# Minibinder design against a putative pre-16S rRNA nuclease

The binder covers a strand and its flanking loops on a putative pre-16S rRNA nuclease from a Planctomycetota bacterium. This surface offers aromatic rings and open backbone, bordered by charged side chains and nearby helices.

Target sequence: MGAVLALDYGTKRVGVAVTDSDRRYVFPRDTLTRTTPEDDLAALRAIVGDDGVDLMVVGVPFNADGTEGPMAKTAREWGGKLAEALGLPCEWVDERYTSQEAEEGLRETYPKNTRKRRMLRDRAAAVLILKTWMEHGPCD

Starting binder, 66 residues: QRRLSKREAKNVRRYGDEFYAAVEASGDTTPRGYLRIRRELARKYAGDPEMQNASELFWERFFALR

Here is the predicted structure of the unmutated complex.
Amino acid sequence: MGAVLALDYGTKRVGVAVTDSDRRYVFPRDTLTRTTPEDDLAALRAIVGDDGVDLMVVGVPFNADGTEGPMAKTAREWGGKLAEALGLPCEWVDERYTSQEAEEGLRETYPKNTRKRRMLRDRAAAVLILKTWMEHGPCD
Amino acid sequence: QRRLSKREAKNVRRYGDEFYAAVEASGDTTPRGYLRIRRELARKYAGDPEMQNASELFWERFFALR
């Protein structure tokens, strides 16, 4: 059983988190600043190899009513093509469970908008995708 | 998630600030990099049971998948 890679899709940046090989801990990686599809794939392929990833999970930003808008559809297209290129199975995670909990936790620990809070906020979304995946499982 | 005492919460914040400062300084966000910093801090606090407990609570709350 290998590590799980979680991706928080964005148009400019992708949040990245990986587990250890025993899937006991989740670790935020540096956010990926998107450039070209080729460069983005190469960066993620390096993480997959370095961390021993055998499963990819992608957050899906559902609308509040549970429907999929343009961002959700784009995330699914992006994630599916990426998983195919990486040769990995891909599972989906409903991001509606993650956003409020992340913000509340950061506010309690780092109440001011500092460099440290900004760094942690950028990393928290992909970590919460993995925690949601472990707790609730994938969505369809 | 059980509630932390005021002293536990203070020590968890102190440990976390030090931990993330070390991560930023290392520039290494691989799982191996994070675990190395955990070990370095464990050695630093080997004689300090309260900070050892803070480390366990910090990791349980922020990194454990459960």
């Amino acid at each position: 059983m290998g590590a799980v890679l979680a991706l928080d899709y964005g148009t400019k940046r992708v949040g990245v988190a990986v587990t250890d090989s025993d899937r006991r801990y989740v670790f935020p990686r540096d956010t990926l600043t998107r450039t070209t599809p080729e460069d983005d794939l190469a960066a993620l392929r390096a993480i997959v190899g370095d961390d021993g990833v055998d499963l990819m999970v992608v957050g899906v930003p559902f609308n509040a009513d549970g429907t999929e808008g343009p961002m959700a559809k784009t995330a699914r297209e992006w994630g599916g093509k990426l998983a195919e290129a990486l040769g990995l199975p891909c599972e989906w995670v409903d991001e509606r469970y993650t956003s409020q909990e992340a913000e509340e936790g950061l506010r309690e620990t780092y109440p001011k908008n500092t460099r440290k809070r900004r760094m942690l906020r950028d990393r928290a979304a992909a970590v919460l995708i993995l925690k949601t995946w472990m707790e609730h499982g994938p969505c369809d | 998630q059980r509630r932390l005492s005021k002293r536990e919460a203070k020590n968890v914040r102190r440990y976390g600030d030090e931990f993330y400062a070390a991560v930023e300084a290392s520039g290494d966000t691989t799982p191996r990099g994070y675990l190395r910093i955990r070990r370095e801090l464990a050695r630093k606090y080997a004689g300090d049971p309260e900070m050892q407990n803070a480390s366990e609570l910090f990791w349980e709350r922020f990194f454990a998948l459960r």

The structures are computed, so every effect on binding is a prediction, not a measurement. Each variant mutates the running best, initially the starting binder, and is compared with it.

## 1. A64L and L65I

With A64L and L65I in the binder's tail, predicted binding is essentially unchanged, so neither is kept. L64 adds target R24 to alanine's contact with Y25. I65 loses target L130 but retains leucine's other neighbors and its backbone hydrogen bond to R24.

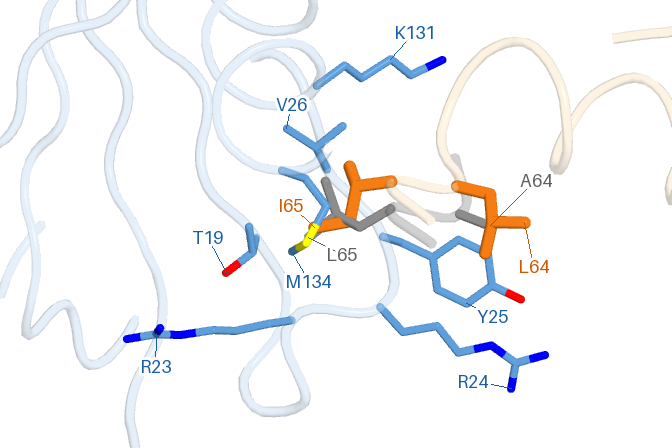
L65I and A64L near target R24, Y25 and V26, with old side chains gray, new ones orange and target residues blue. The close-ups each come from a single predicted structure, whose polar contacts are dashed; the discussion ignores those that don't recur across predictions.

## 2. R38F and F63A

R38F in helix 2 and F63A in helix 3 are predicted to diminish binding greatly. F38 gives up arginine's hydrogen bond to target Y25. F63 lay against target F27 and P28 and bonded to the V26 backbone, whereas alanine only grazes the surface. Losing that ring is a plausible cause, though it is not tested alone.

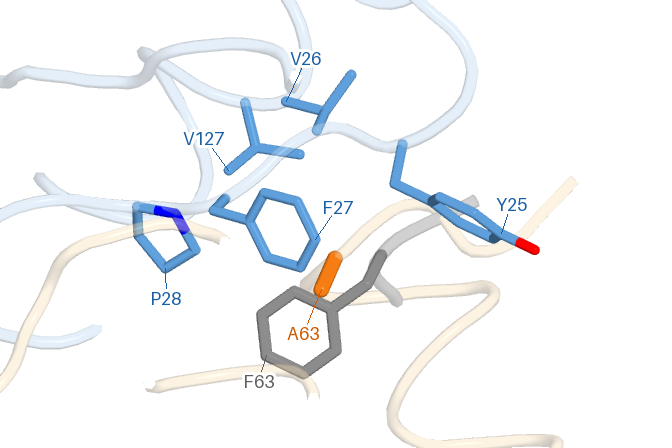
F63A beside target V26, F27 and P28.

## 3. D17S and Y34K

Predicted affinity decreases sharply with D17S in helix 1 and Y34K in helix 2, and the model cannot place the binder reliably. D17 had a hydrogen bond to target Y110 and a salt bridge to K116. Y34 covered target F27 and P28 and bonded to the P28 backbone, a dual role that flexible, charged lysine probably fills poorly.

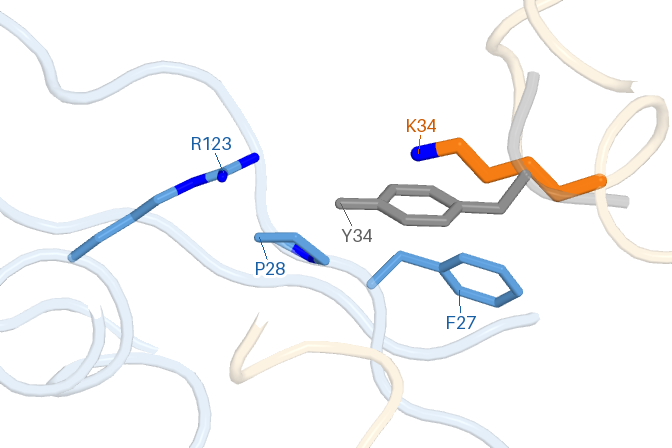
Y34K with target F27, P28 and R123.

## 4. Y20F and Y34I

The variant carrying Y20F and Y34I is much less likely to bind, by the model, and its placement is uncertain. Phenylalanine preserves the helix 1 ring that met target L120. Isoleucine lacks both the ring and the hydroxyl of Y34, making it the likelier culprit.

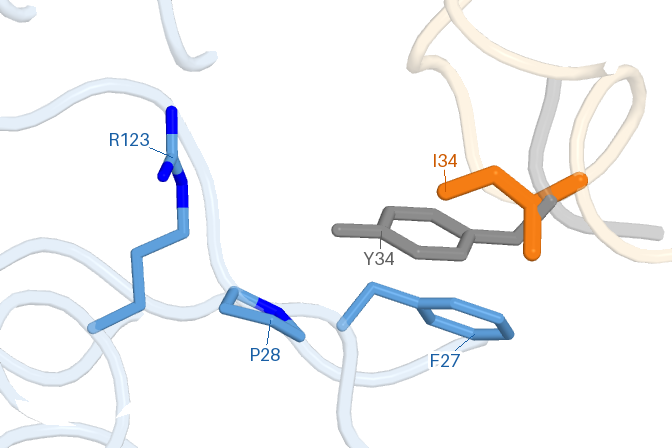
Y34I near target F27 and P28.

## 5. P31K and L65M

P31K, at the start of helix 2, and L65M greatly reduce predicted binding. Proline nestled among target V18, F27 and D51; lysine reaches only D20 and F27. Methionine keeps most of leucine's contacts, trading target K131 for T19. Binder T29 also loses a hydrogen bond to target R29. The damage may lie mainly around position 31.

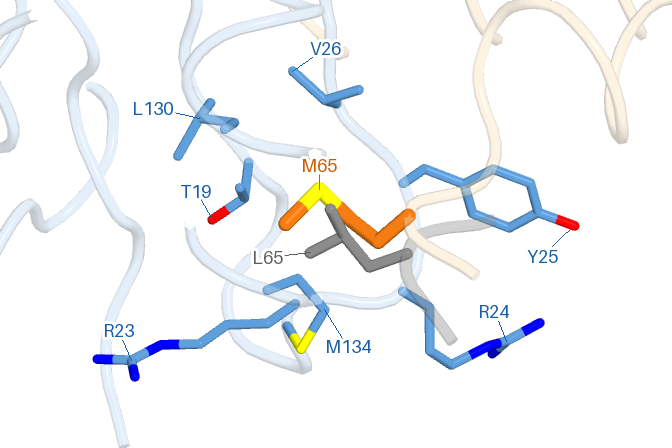
L65M among target R24, V26, L130 and M134.

## 6. R13Q and Y20E

R13Q and Y20E, both in helix 1, leave predicted binding about the same and are not adopted. R13 only brushed target T109, while Q13 rests on Y110. Position 20 exchanges contact with target L120 for a salt bridge to K116, suggesting that its ring is dispensable.

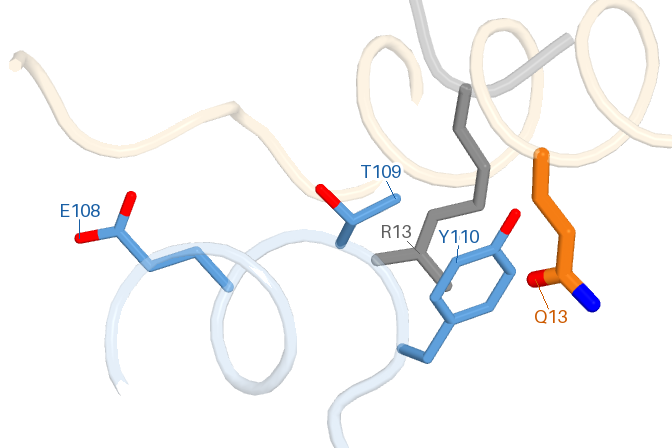
R13Q near target T109 and Y110.

## 7. E24G and F63R

Combining E24G in helix 1 with F63R causes a large decrease in predicted affinity, with no dependable pose. Binder E24 had no steady target contact, but glycine may loosen its helix. Arginine puts a charge where F63 met the nonpolar target residues F27 and P28.

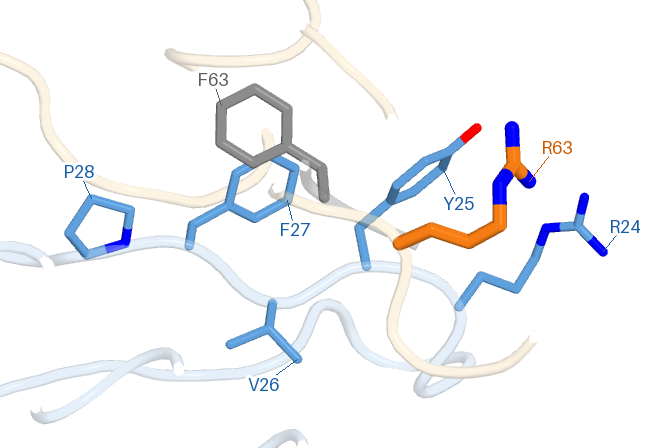
F63R beside target F27 and P28.

## 8. T30E and R66W

T30E, in the loop before helix 2, and the terminal R66W are predicted to diminish binding severely, leaving the pose unresolved. Binder T30 lightly touched target R29 and D51, and R66 grazed M134. Glutamate might repel D51, but such faint contacts do not explain the outcome.

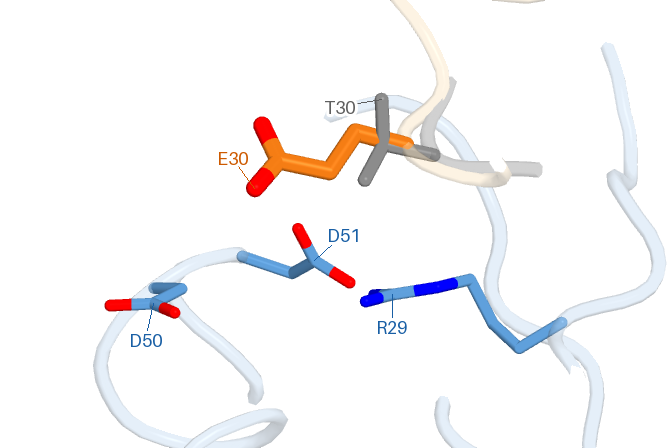
T30E near target R29, D50 and D51.

## 9. A64P and R66K

Predicted binding is reduced by A64P and R66K. Position 64 loosens its hold on target Y25, position 66 shifts its light contact from M134 to R23 and R24, and binder L65 loses target K131. Proline's constrained backbone may distort the tail.

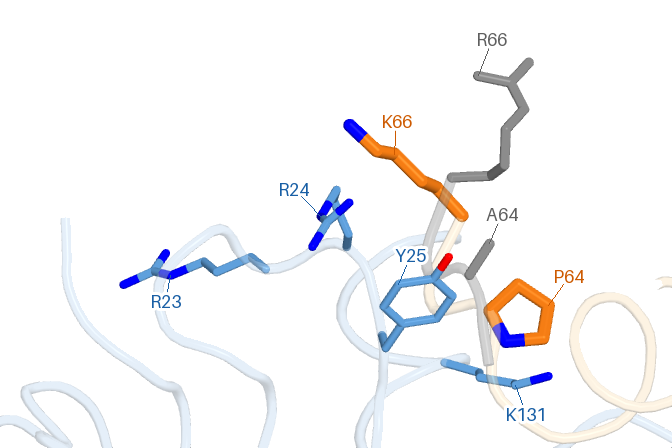
A64P and R66K near target R23, R24 and Y25.

## 10. T29Y and T30L

With the loop mutations T29Y and T30L, the binder is far less likely to bind, by the model. T29 had hydrogen bonds to target R29 and the D30 backbone. The binder now docks differently, with Y29 against target V127, L128 and K131, and L30 against L120 and R123. Two larger, greasier residues may not suit the original polar site.

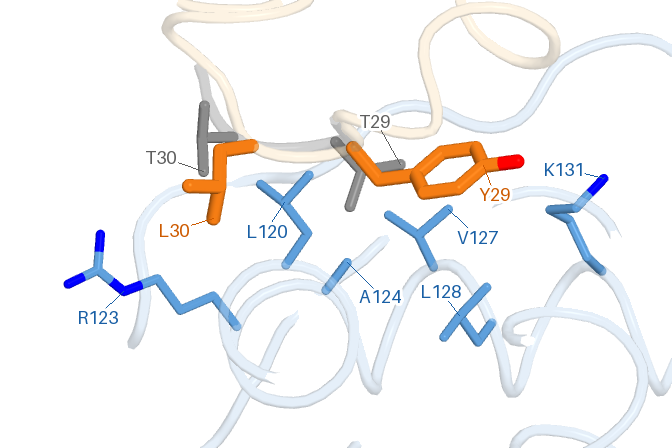
T29Y and T30L near target L120, R123, V127 and L128, with the old binder overlaid on the new pose.

## 11. L35P and R38E

Predicted affinity decreases steeply with L35P and R38E, and no reliable complex emerges. L35 leaned on target F27, and R38 bonded to Y25. Proline within helix 2 probably disrupts it, although the charge reversal may contribute.

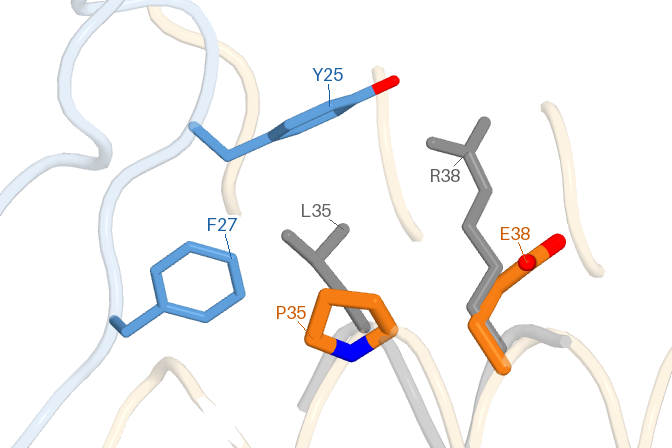
L35P and R38E near target Y25 and F27.

## 12. W59F and F62E

W59F and F62E, both in helix 3, are predicted to boost binding, and this variant becomes the running best. The smaller F59 retains tryptophan's contacts with target Y25 and F27. F62 only skimmed target T109 and K131, whereas E62 hydrogen-bonds to K131 through its own backbone. Binder F63 gains target Y25, and Y20 gains R123. The rings may fit together better, but either mutation could be responsible.

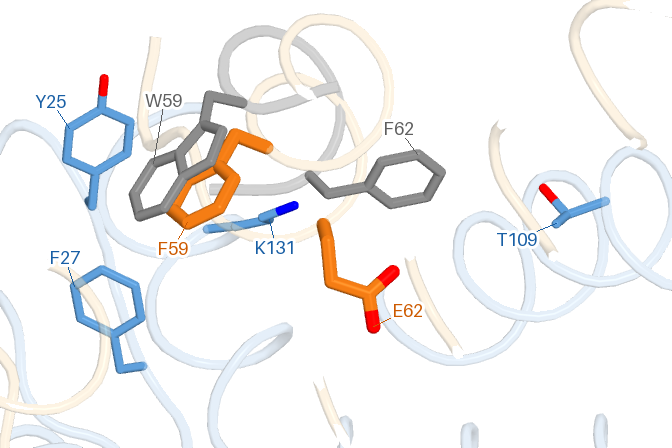
F62E and W59F with target Y25, F27 and K131.

## 13. T30S and R38N

Predicted affinity increases with T30S and R38N, and both are carried forward. Serine stays in light contact with target R29 and D51. N38 loses the hydrogen bond to target Y25, but binder E60 now bonds to Y25 and forms a salt bridge with R24. Shortening residue 38 may free E60 to do this. The gain comes despite lost hydrogen bonds from binder R13 to target T109 and from binder T29 to target R29.

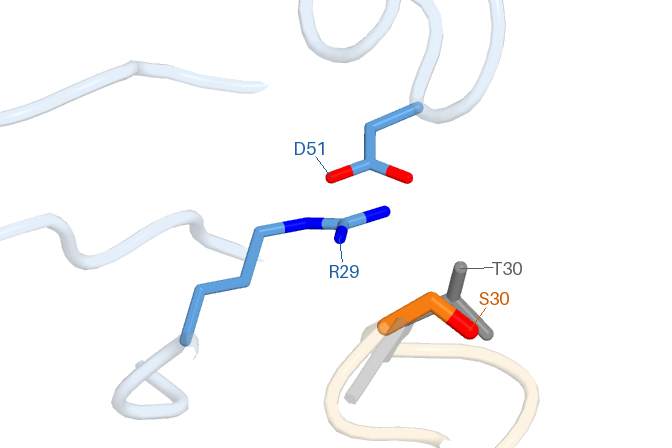
T30S beside target R29 and D51.

## 14. T29Y and L65W

T29Y and L65W make the design less likely to bind, by the model. Y29 still touches target R29 and D30 but loses threonine's bond to the D30 backbone. W65 keeps the backbone bond to target R24 and adds a bond to R23, yet abandons Y25, V26, L130 and K131. Tryptophan may be too bulky for leucine's niche.

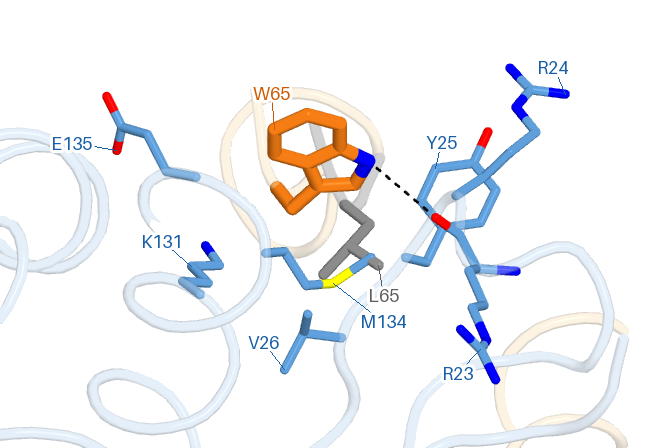
L65W near target R23, R24, M134 and E135.

## 15. P31L and Y34F

For P31L with Y34F, predicted binding is greatly reduced and the pose is in doubt. Leucine may crowd proline's seat among target V18, T19, F27 and D51. Phenylalanine keeps the ring but lacks the hydroxyl to bond with the target's P28 backbone.

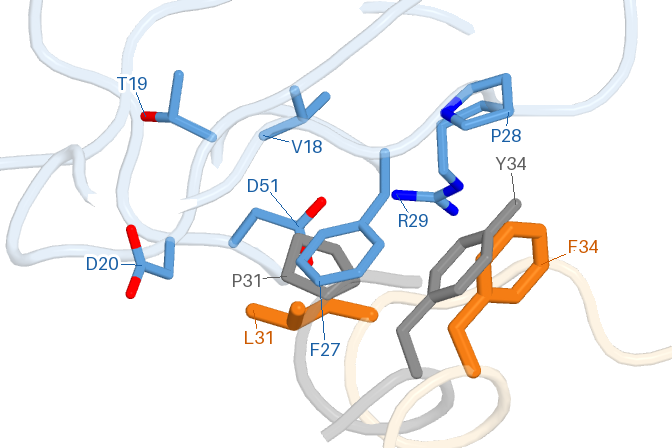
P31L and Y34F near target V18, F27, P28 and D51.

## 16. S30T and P31A

S30T and P31A decrease predicted affinity. Threonine touches the target only lightly, as serine did. Alanine loses target V18 and T19, though it gains D20 and a backbone bond to D51. Binder T29 switches its bonding from target D30 to R29, and Y34 loses close contact with P28. Proline may help position this whole segment.

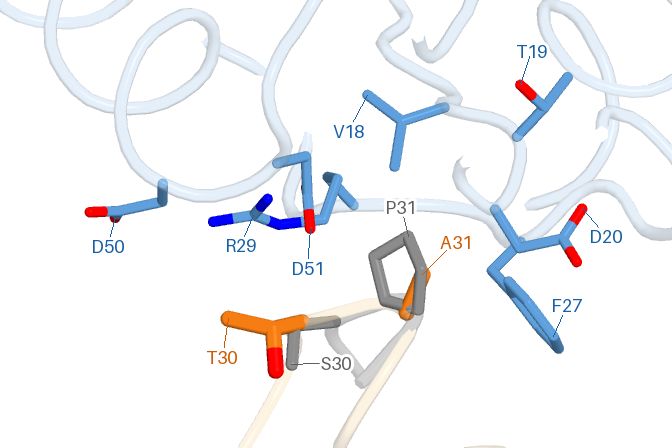
P31A and S30T near target V18, F27 and D51.

## 17. F63R and A64D

By the model, F63R with A64D is much less likely to bind and has no trustworthy placement. A64 was only in marginal contact, while F63 spanned target Y25, F27 and P28 and bonded to the V26 backbone. Losing this ring again seems the likelier cause.

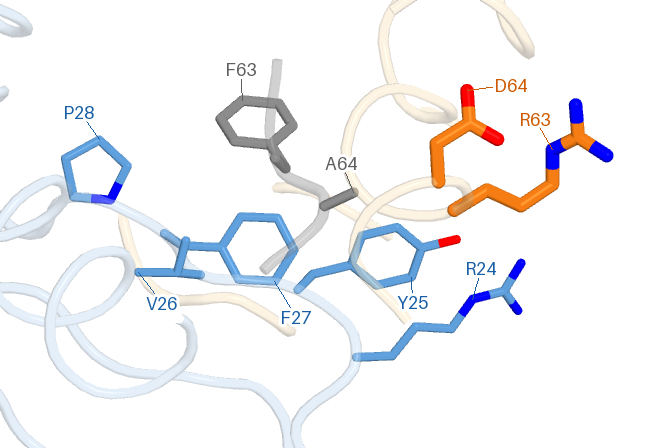
F63R and A64D near target Y25, F27 and P28, with the variant overlaid on the earlier pose.

## The final design

Variant 13 is the best overall, carrying T30S, R38N, W59F and F62E. Its predicted binding is greatly improved over the start, and its interface is modeled with confidence.

Final binder: QRRLSKREAKNVRRYGDEFYAAVEASGDTSPRGYLRINRELARKYAGDPEMQNASELFFEREFALR

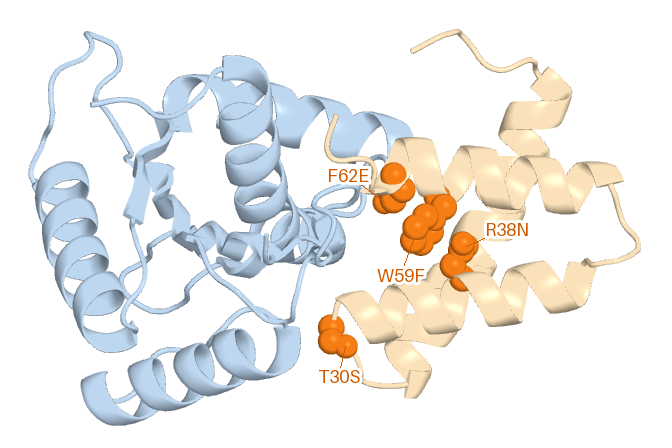
The final complex, with the target pale blue, the binder pale orange and side chains that differ from the start as orange spheres.

## What the predictions favor

The predictions favor nonpolar cover for target Y25, F27 and P28, supplied by binder Y34, L35, F59 and F63, with a compact proline at 31. Hydrogen bonds to the target's backbone frame this patch: binder T29 to D30, Y34 to P28, F63 to V26 and L65 to R24. Position 65 suits a medium-sized aliphatic side chain beside target V26 and M134. At the edges, binder E60 pairs with target R24 and binder R32 with D51, although R32 also lies near the like-charged target R29.

The best design has small polar residues at 30 and 38 and glutamate at 62, while positions 13 and 20 appear tolerant. The predictions argue against replacing P31, Y34 or F63, enlarging 29 or 30, placing tryptophan at 65, or introducing proline at 35 or 64. Because every mutation comes paired with another, these preferences remain inferences.